# Redesigning an antibody Fv against a Pseudomonadota heavy-metal-associated domain-containing protein

Target (residues unprefixed): MQTVTLKVDGMKCGGCAANVEKQLNAENGIGHVSASHTEKSVIVSYDPEVTSLANIIETIEDAGFDVLLIGDYDQLAS

Starting Fv (heavy chain H: and light chain L:, each numbered sequentially): VH: QVQLQESGPGLVKPSETLSLTCTVSGFSVSSYNMHWVRQAPGKGLEWLGVIFYTGEAMYNTPFTSRLTISVDTSKNQFSLKLSSVTAADTAVYYCARADDQAFAHWGQGTLVTVSS VL: EIVLTQSPDFQSVTPKEKVTITCRASQSVNSYLHWYQQKPDQSPKLLIKHATTLESGIPSRFSGSGSGTDFTLTINSLEAEDAATYYCQQSKRKRLTFGQGTKLEIK

Predicted complex (target, then binder):
């Protein structure tokens, strides 16, 4: 399993975050999912032999939210 | 003191593989999503793809079959390989890093000409 | 795919004039729209991020406005050094796209 933290905008409330979690958990190869509308983030673990980062991003976008590909990720480690 | 610098051959024959390297300094390549953008002579900018800090790459749709982006964290470098090139791939190739979702840092660019 | 259409493609301008360049998106990009300046034989330079935020070190004569689908870059009193090509770029969707560019030349 590989884990990624994605910056995601457009989740206005906990219901939006729960919808993202629901849509991701329905996909093959998804492990743990944690979406936070307050932190504007989705943490997802996945099996890279079953799915891909591109598929995960497409699922979030199809749910109606924006995945910010351009970003500064060193601030996530602090 | 963030710096990016492209390097590689300036001339590539048709049907061969274009290969470029971006060497970065002032930051770790493993801490950012790193991008390639190109510009054909006299034309606009075209985004090619990104390599995520996780090491997984994503490519613009027209390039998914020909483009590979990879990273060498020990050398603080990331690379581009574009296979089966034609004259349409003649361009200046830029590596770039985003700050706050916008491309604030660019390499100087390197011209690659595809010609017999 | 989000297509960004700039207008005009080319404009010949006189120093001290106010210049307006537009960028229209084929679907909403909210405020995830950025502006770049590129002079001949140089890398693009970030001017405006998030539609309206001036990048550090960029002269205050540059400003950006708009949200959703319609965006404007304004140069309030053109200087000779502003002769360049200008690009908008969206970061809302995973396939990042640029506008086709607007070239400004000095009369």
């Amino acid at each position: 399993m590989q884990t990624v933290t994605l910056k995601v905008d457009g989740m206005k409330c906990g219901g939006c975050a729960a919808n993202v979690e629901k849509q991701l958990n329905a996909e093959n190869g998804i492990g743990h999912v944690s979406a936070s509308h307050t932190e504007k983030s989705v943490i997802v673990s996945y099996d890279p032999e079953v799915t891909s980062l591109a598929n995960i991003i497409e699922t979030i976008e199809d749910a109606g939210f924006d995945v910010l590909l351009i970003g500064d990720y060193d601030q996530l480690a602090s | 003191q963030v710096q990016l610098q492209e390097s590689g051959p300036g001339l590539v024959k048709p049907s061969e593989t274009l290969s470029l390297t971006c060497t970065v300094s002032g930051f770790s390549v493993s801490s950012y999503n790193m991008h390639w953008v190109r510009q054909a002579p006299g034309k606009g900018l075209e985004w090619l793809g990104v390599i995520f800090y996780t090491g997984e790459a994503m490519y613009n749709t027209p390039f998914t079959s020909r483009l590979t982006i990879s990273v060498d964290t020990s050398k603080n470098q990331f690379s581009l390989k574009l296979s089966s090139v034609t004259a349409a791939d003649t361009a200046v190739y830029y590596c770039a890093r985003a700050d706050d979702q916008a491309f604030a840092h660019w390499g100087q660019g390197t011209l690659v000409t595809v010609s017999s | 795919e989000i297509v960004l259409t700039q207008s005009p493609d080319f404009q010949s301008v006189t120093p001290k004039e106010k210049v307006t360049i537009t960028c229209r998106a084929s679907q909403s990009v909210n405020s995830y729209l950025h502006w770049y300046q590129q002079k001949p034989d140089q890398s693009p330079k970030l001017l405006i991020k998030h539609a309206t935020t001036l990048e550090s070190g960029i002269p205050s004569r540059f400003s950006g406005s708009g949200s959703g689908t319609d965006f404007t870059l304004t140069i309030n009193s053109l200087e000779a050094e502003d002769a360049a090509t200008y690009y908008c770029q969206q970061s809302k969707r995973k396939r990042l796209t640029f506008g086709q560019g607007t070239k400004l030349e000095i009369k």

Every complex described here is a computer model, and every binding outcome is a prediction rather than a measurement.

## 1. H:Y32K and L:K94Y

H:Tyr32 hydrogen-bonds to the target's Asp72, while L:Lys94 lies against Ile57 and Leu69 and salt-bridges Glu61. Replacing both is computed to be neutral, so the starting design remains the baseline. H:Lys32 pairs with Asp72 and Asp74, and L:Tyr94 hydrogen-bonds to Glu58 but cannot salt-bridge Glu61. Gains and losses may cancel.

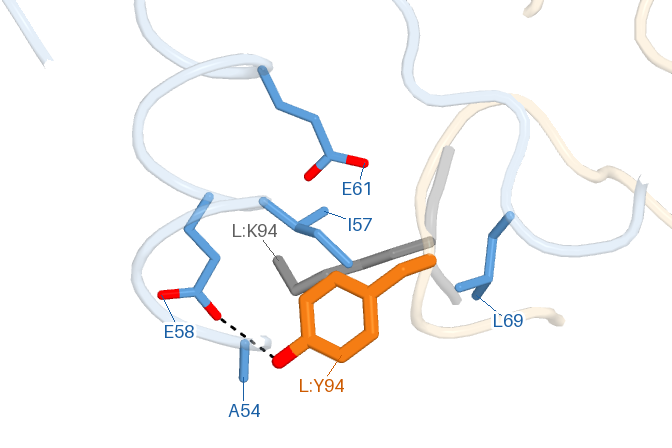
L:K94Y beside Ile57, Glu58 and Glu61, with the old side chain gray, the new one orange and target residues blue. Here and below, any dashes link polar atoms that lie close in one sampled model; the text follows the consensus of the predictions, so the two can differ.

## 2. H:N33Y and H:T54Y

H:Asn33 hydrogen-bonds to the Leu69 backbone, and the H:Thr54 backbone to Gln2. Affinity is expected to stay level, and the baseline stands. H:Tyr33 rests on Leu69 and Tyr73, and H:Tyr54 hydrogen-bonds to Tyr46, perhaps just offsetting the lost bonds.

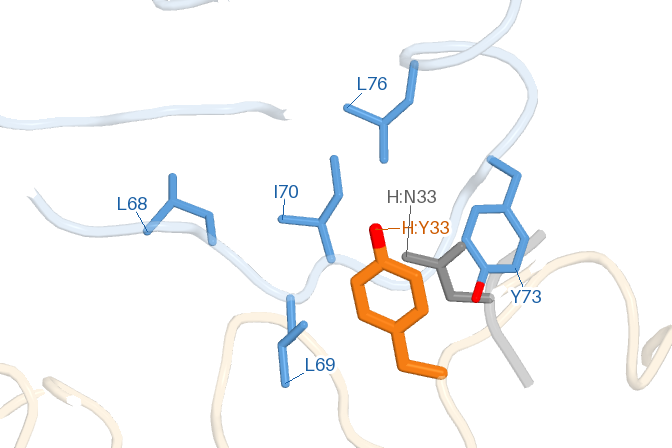
H:N33Y with Leu69, Ile70 and Tyr73.

## 3. L:Y32D and L:R93Y

L:Tyr32 hydrogen-bonds to Asp9, and L:Arg93 salt-bridges Asp66. This candidate is expected to reduce affinity and is dropped. No reliable pose emerges, but a new carboxylate near Asp9 and Asp66 would plausibly be repelled.

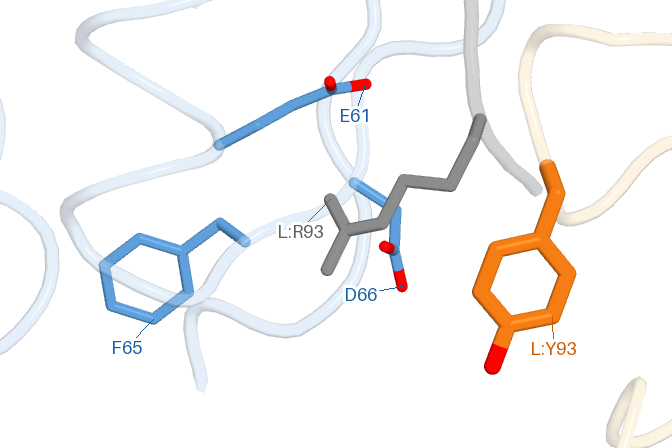
L:R93Y with Glu61, Phe65 and Asp66.

## 4. H:Y53H and H:T54Y

H:Tyr53 contacts Val4, Tyr73 and the Thr5 backbone, while H:Thr54 touches Gln2 and Val4. The pair is computed to be unfavorable, and its placement is uncertain. Since candidate 2 tolerates H:T54Y, suspicion falls on the smaller, more polar histidine.

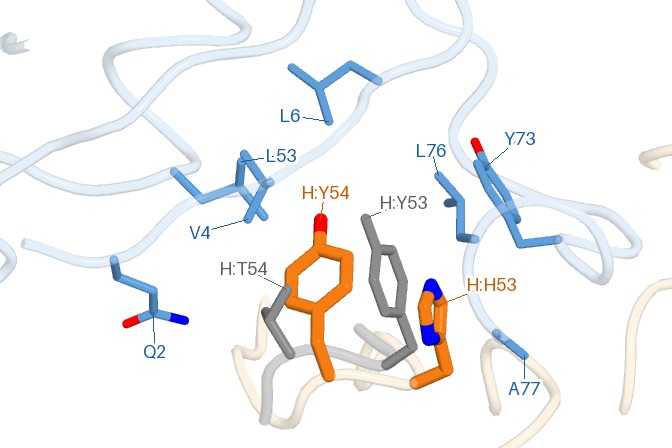
H:Y53H and H:T54Y with Gln2, Val4 and Tyr73.

## 5. H:Q101F and L:S91T

H:Gln101 sits against Leu68, and L:Ser91 against Ile70. Changing them is expected to reduce affinity sharply. The bulkier side chains may crowd this stretch of the target, though there is no dependable structure to check.

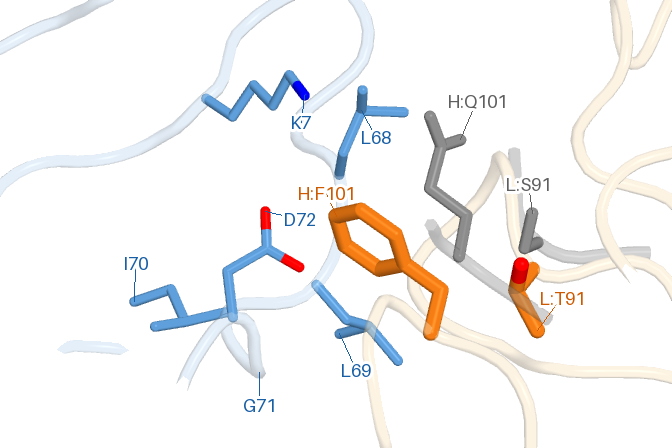
H:Q101F and L:S91T with Leu68 and Ile70.

## 6. H:F52N and H:Y53F

H:Phe52 nestles among Leu6, Leu53 and Leu69, and H:Tyr53 hydrogen-bonds to the Thr5 backbone. The result is computed to be strongly unfavorable, with no trustworthy pose. Asparagine probably suits the leucine patch poorly, and losing the tyrosine hydroxyl may add to the cost.

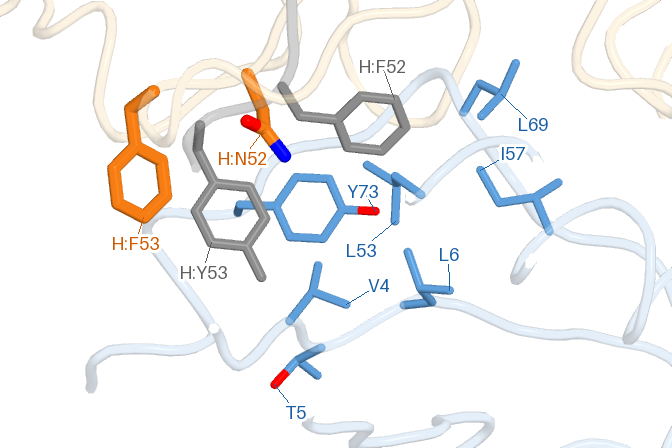
H:F52N and H:Y53F, laid onto the baseline pose, with Thr5, Leu6, Leu53 and Leu69.

## 7. H:S31E and L:K92I

H:Ser31 grazes Tyr73 and Asp74, while L:Lys92 salt-bridges Asp66. These changes are expected to reduce affinity. The new contacts are uncertain, but both make the binder more negative, a likely handicap against this acidic surface.

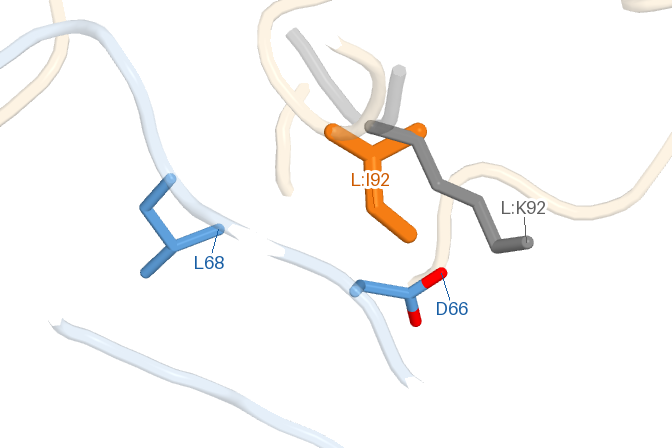
L:K92I with Asp66 and Leu68.

## 8. H:S31K and H:Q101E

H:Ser31 lies at the interface's edge near Asp74, and H:Gln101 touches Leu68. The computed effect is neutral, so neither change is kept. H:Lys31 reaches Ala77 and H:Glu101 moves to Ile70 and Gly71. Neither charge gains a salt bridge to the target, which may explain the tie.

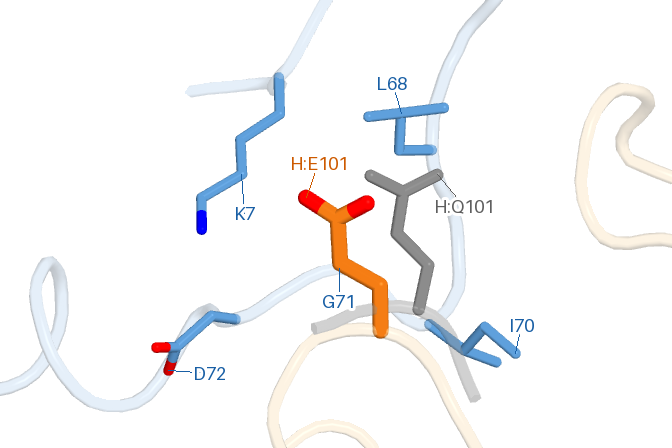
H:Q101E with Leu68, Ile70 and Gly71.

## 9. H:A98L and H:F103L

In CDR-H3, H:Ala98 and H:Phe103 both contact Ile70. The candidate is expected to enhance affinity and becomes the baseline. Neither leucine touches the target steadily. Instead the pose shifts: H:Tyr53 takes over Ile70, H:Thr54 meets Leu53 and L:Arg93 salt-bridges Glu61, while H:Asn33 releases Leu69 and Tyr73. The benefit seems indirect, perhaps from a reshaped loop.

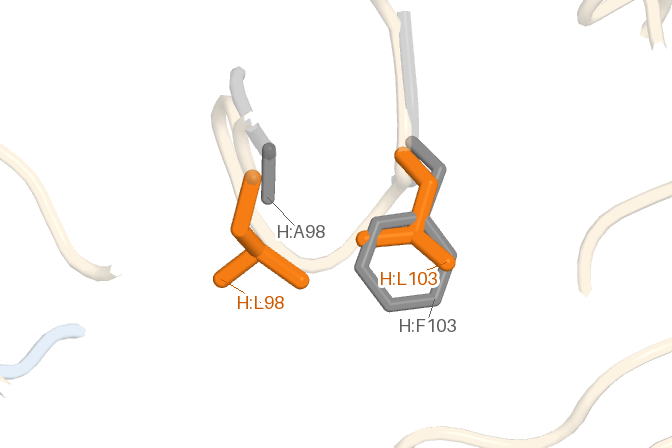
H:A98L and H:F103L, with the old binder laid onto the new pose and no target residue near enough to draw.

## 10. H:S31K and L:Y32K

H:Ser31 now brushes Gln75, while L:Tyr32 hydrogen-bonds to Asp9 and contacts Asp66 and Leu68. The two lysines are computed to be favorable and are carried forward. H:Lys31 touches Leu76 and L:Lys32 touches Asp66. Elsewhere, Asp72 gains packing from H:Leu98 and hydrogen bonds with H:Asn33 and the H:Gln101 backbone. Added positive charge plausibly complements the acidic target, although neither lysine forms a salt bridge to it.

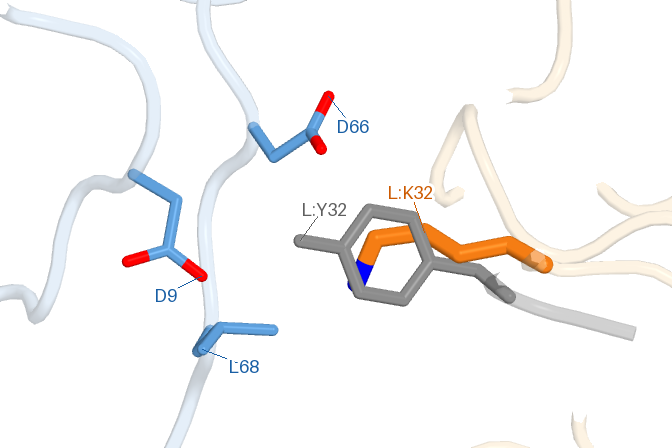
L:Y32K with Asp9, Asp66 and Leu68.

## 11. L:S91N and L:K94A

L:Ser91 now has no stable target contact, whereas L:Lys94 runs along Ile57 and Leu69, hydrogen-bonds to the Val67 backbone and salt-bridges Asp72. Swapping both is expected to reduce affinity. L:Asn91 finds no partner, and L:Ala94 keeps only a backbone hydrogen bond to Glu61. Losing the lysine's long hydrocarbon stem and charged tip is the likelier cause.

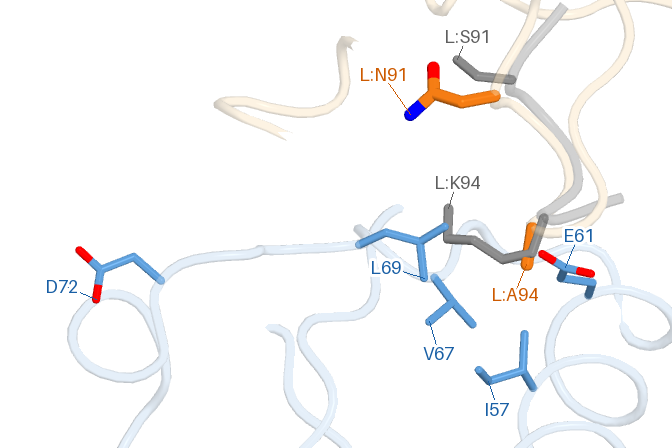
L:K94A and L:S91N with Ile57, Val67, Leu69 and Asp72.

## 12. H:Y53W and L:N30F

H:Tyr53 leans on Ile70, and L:Asn30 only skims Asp66. This candidate is computed to be highly unfavorable. H:Trp53 still meets Ile70, and L:Phe30 makes no lasting contact. H:Leu98 loses its packing on Asp72 and H:Gln101 its backbone bond there, but the changed residues' own contacts do not explain so large a drop.

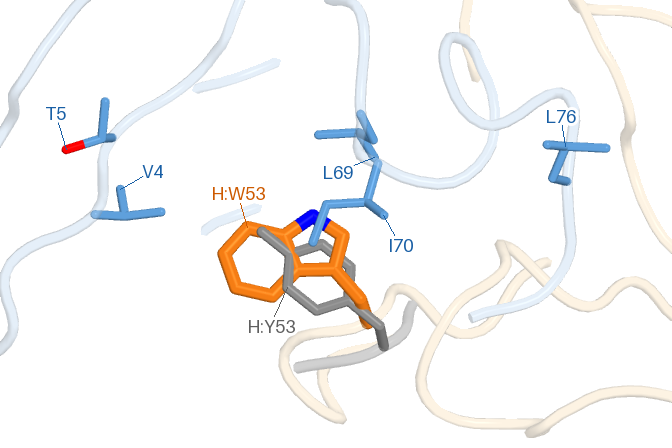
H:Y53W with Val4, Leu69 and Ile70.

## 13. H:D100F and L:R95T

H:Asp100 shares a backbone hydrogen bond with Asp72, and L:Arg95 salt-bridges Glu58. Together the changes are expected to reduce affinity greatly, and the complex cannot be placed reliably. Threonine cannot keep the salt bridge, and phenylalanine may distort CDR-H3; either could be responsible.

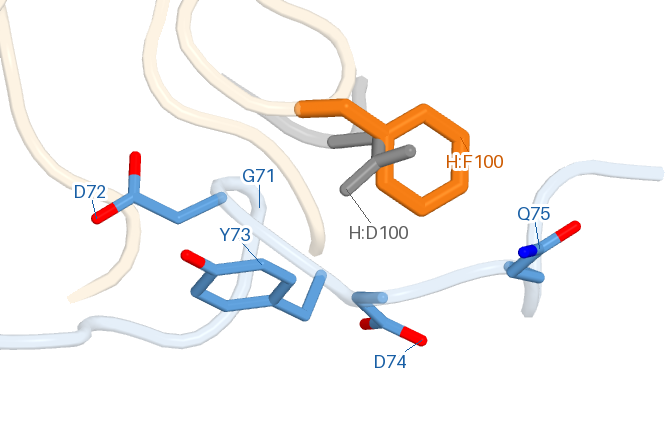
H:D100F with Asp72, Tyr73 and Asp74.

## 14. H:Q101E and L:K32L

H:Gln101 bonds backbone to backbone with Asp72, and L:Lys32 lies against Asp66. The combination is computed to be strongly unfavorable. H:Glu101 leaves Asp72 for Leu68 and the Leu69 backbone, while L:Leu32 stays on Asp66. As candidate 8 tolerates H:Q101E, the likelier problem is losing positive charge beside Asp66, perhaps compounded by the added acid.

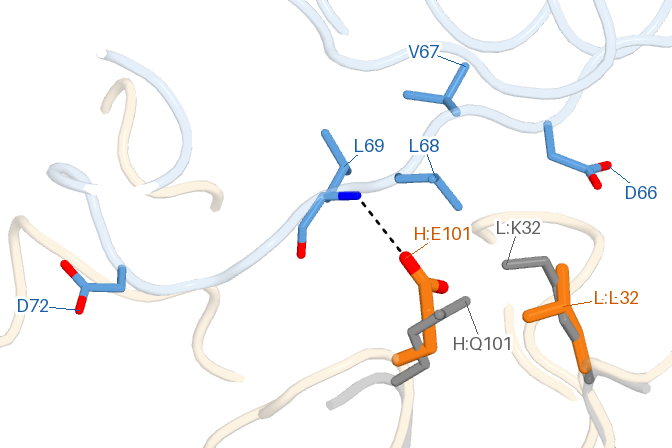
H:Q101E and L:K32L with Asp66, Leu68, Leu69 and Asp72.

## 15. H:Y32N and L:S31T

H:Tyr32 touches Gln75, while L:Ser31 has no consistent target partner. Expected affinity is essentially unchanged, and the baseline holds. Neither new residue engages the target steadily, suggesting that the Gln75 contact is worth little.

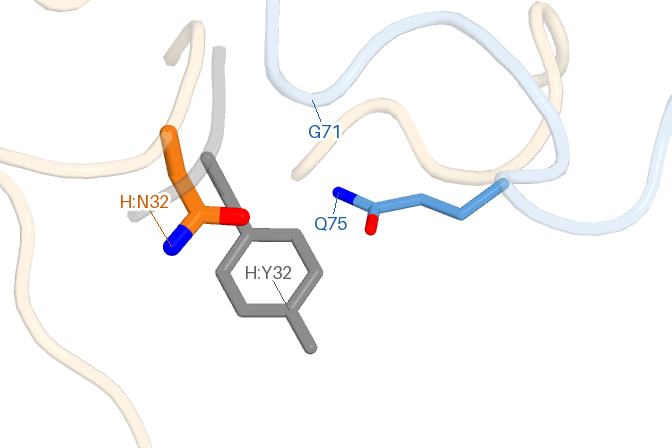
H:Y32N with Gly71 and Gln75.

## 16. H:Q101E and L:R93H

H:Gln101 contacts Asp72, and L:Arg93 salt-bridges Glu61 and Asp62. This pair is expected to enhance affinity and joins the baseline. H:Glu101 retains the backbone bond to Asp72 and adds a hydrogen bond and packing with Tyr73, while H:Tyr32 gains Asp74 and Ala77. L:His93 still touches Glu61 but has no salt bridges. A closer fit around Tyr73 and Asp74 may outweigh that loss, though neither change can be credited alone.

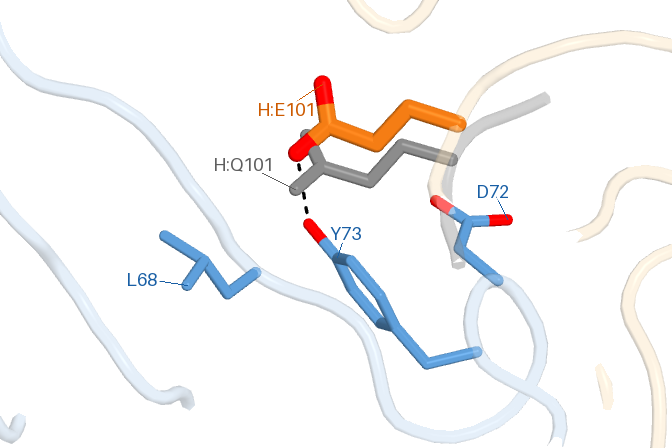
H:Q101E with Leu68, Asp72 and Tyr73.

## 17. H:Y32H and H:L98V

H:Tyr32 hydrogen-bonds to Asp74 and touches Ala77, and H:Leu98 rests against Asp72. The changes are computed to be neutral and are not adopted. H:His32 only grazes Gly71, while H:Val98 preserves the Asp72 contact. The tyrosine's contacts again appear dispensable.

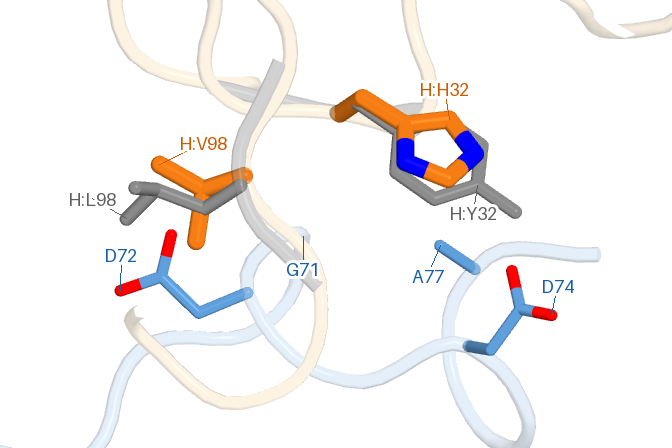
H:Y32H and H:L98V with Gly71, Asp72, Asp74 and Ala77.

## The resulting design

Candidate 16 is the best overall, with predicted binding far better than the start's. It carries H:S31K, H:A98L, H:Q101E, H:F103L, L:Y32K and L:R93H.

Its sequence: VH: QVQLQESGPGLVKPSETLSLTCTVSGFSVSKYNMHWVRQAPGKGLEWLGVIFYTGEAMYNTPFTSRLTISVDTSKNQFSLKLSSVTAADTAVYYCARLDDEALAHWGQGTLVTVSS VL: EIVLTQSPDFQSVTPKEKVTITCRASQSVNSKLHWYQQKPDQSPKLLIKHATTLESGIPSRFSGSGSGTDFTLTINSLEAEDAATYYCQQSKHKRLTFGQGTKLEIK

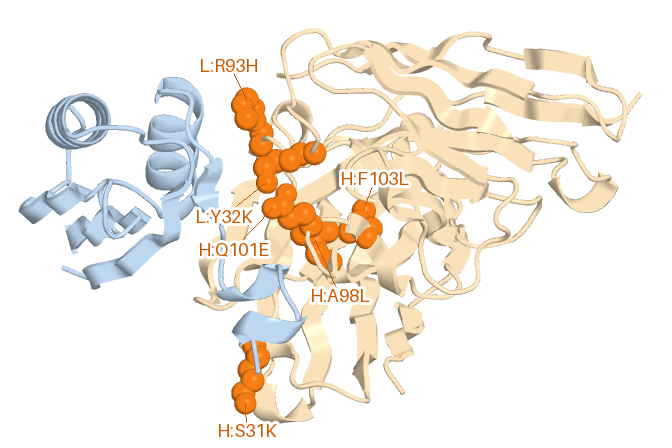
The whole complex, with the target pale blue, the binder pale orange and side chains that differ from the start as orange spheres.

## What the predictions favor

Because the changes come in pairs, preferences at single positions are inferences. The predictions favor a hydrophobic center, with H:Phe52 and H:Met58 covering the target's Leu53, Ala54, Ile57 and Leu69, and H:Tyr53 on Ile70. Around it they favor long, basic side chains facing the target's acids: L:Lys32 and L:Lys92 at Asp66, L:Lys94 at Asp72 and L:Arg95 at Glu58.

They also favor a CDR-H3 that holds Asp72 through the backbones of H:Asp100 and H:Glu101, with leucine or valine at H:98. Glutamate at H:101 can hydrogen-bond to Tyr73, but its value depends on context. H:32 tolerates varied side chains, and L:93 does not need arginine.

The models argue against a small polar residue at H:52, other rings in place of H:Tyr53, an acid or leucine at L:32, alanine at L:94, phenylalanine at H:100 or H:101, and removing the positive charge at L:92 or L:95.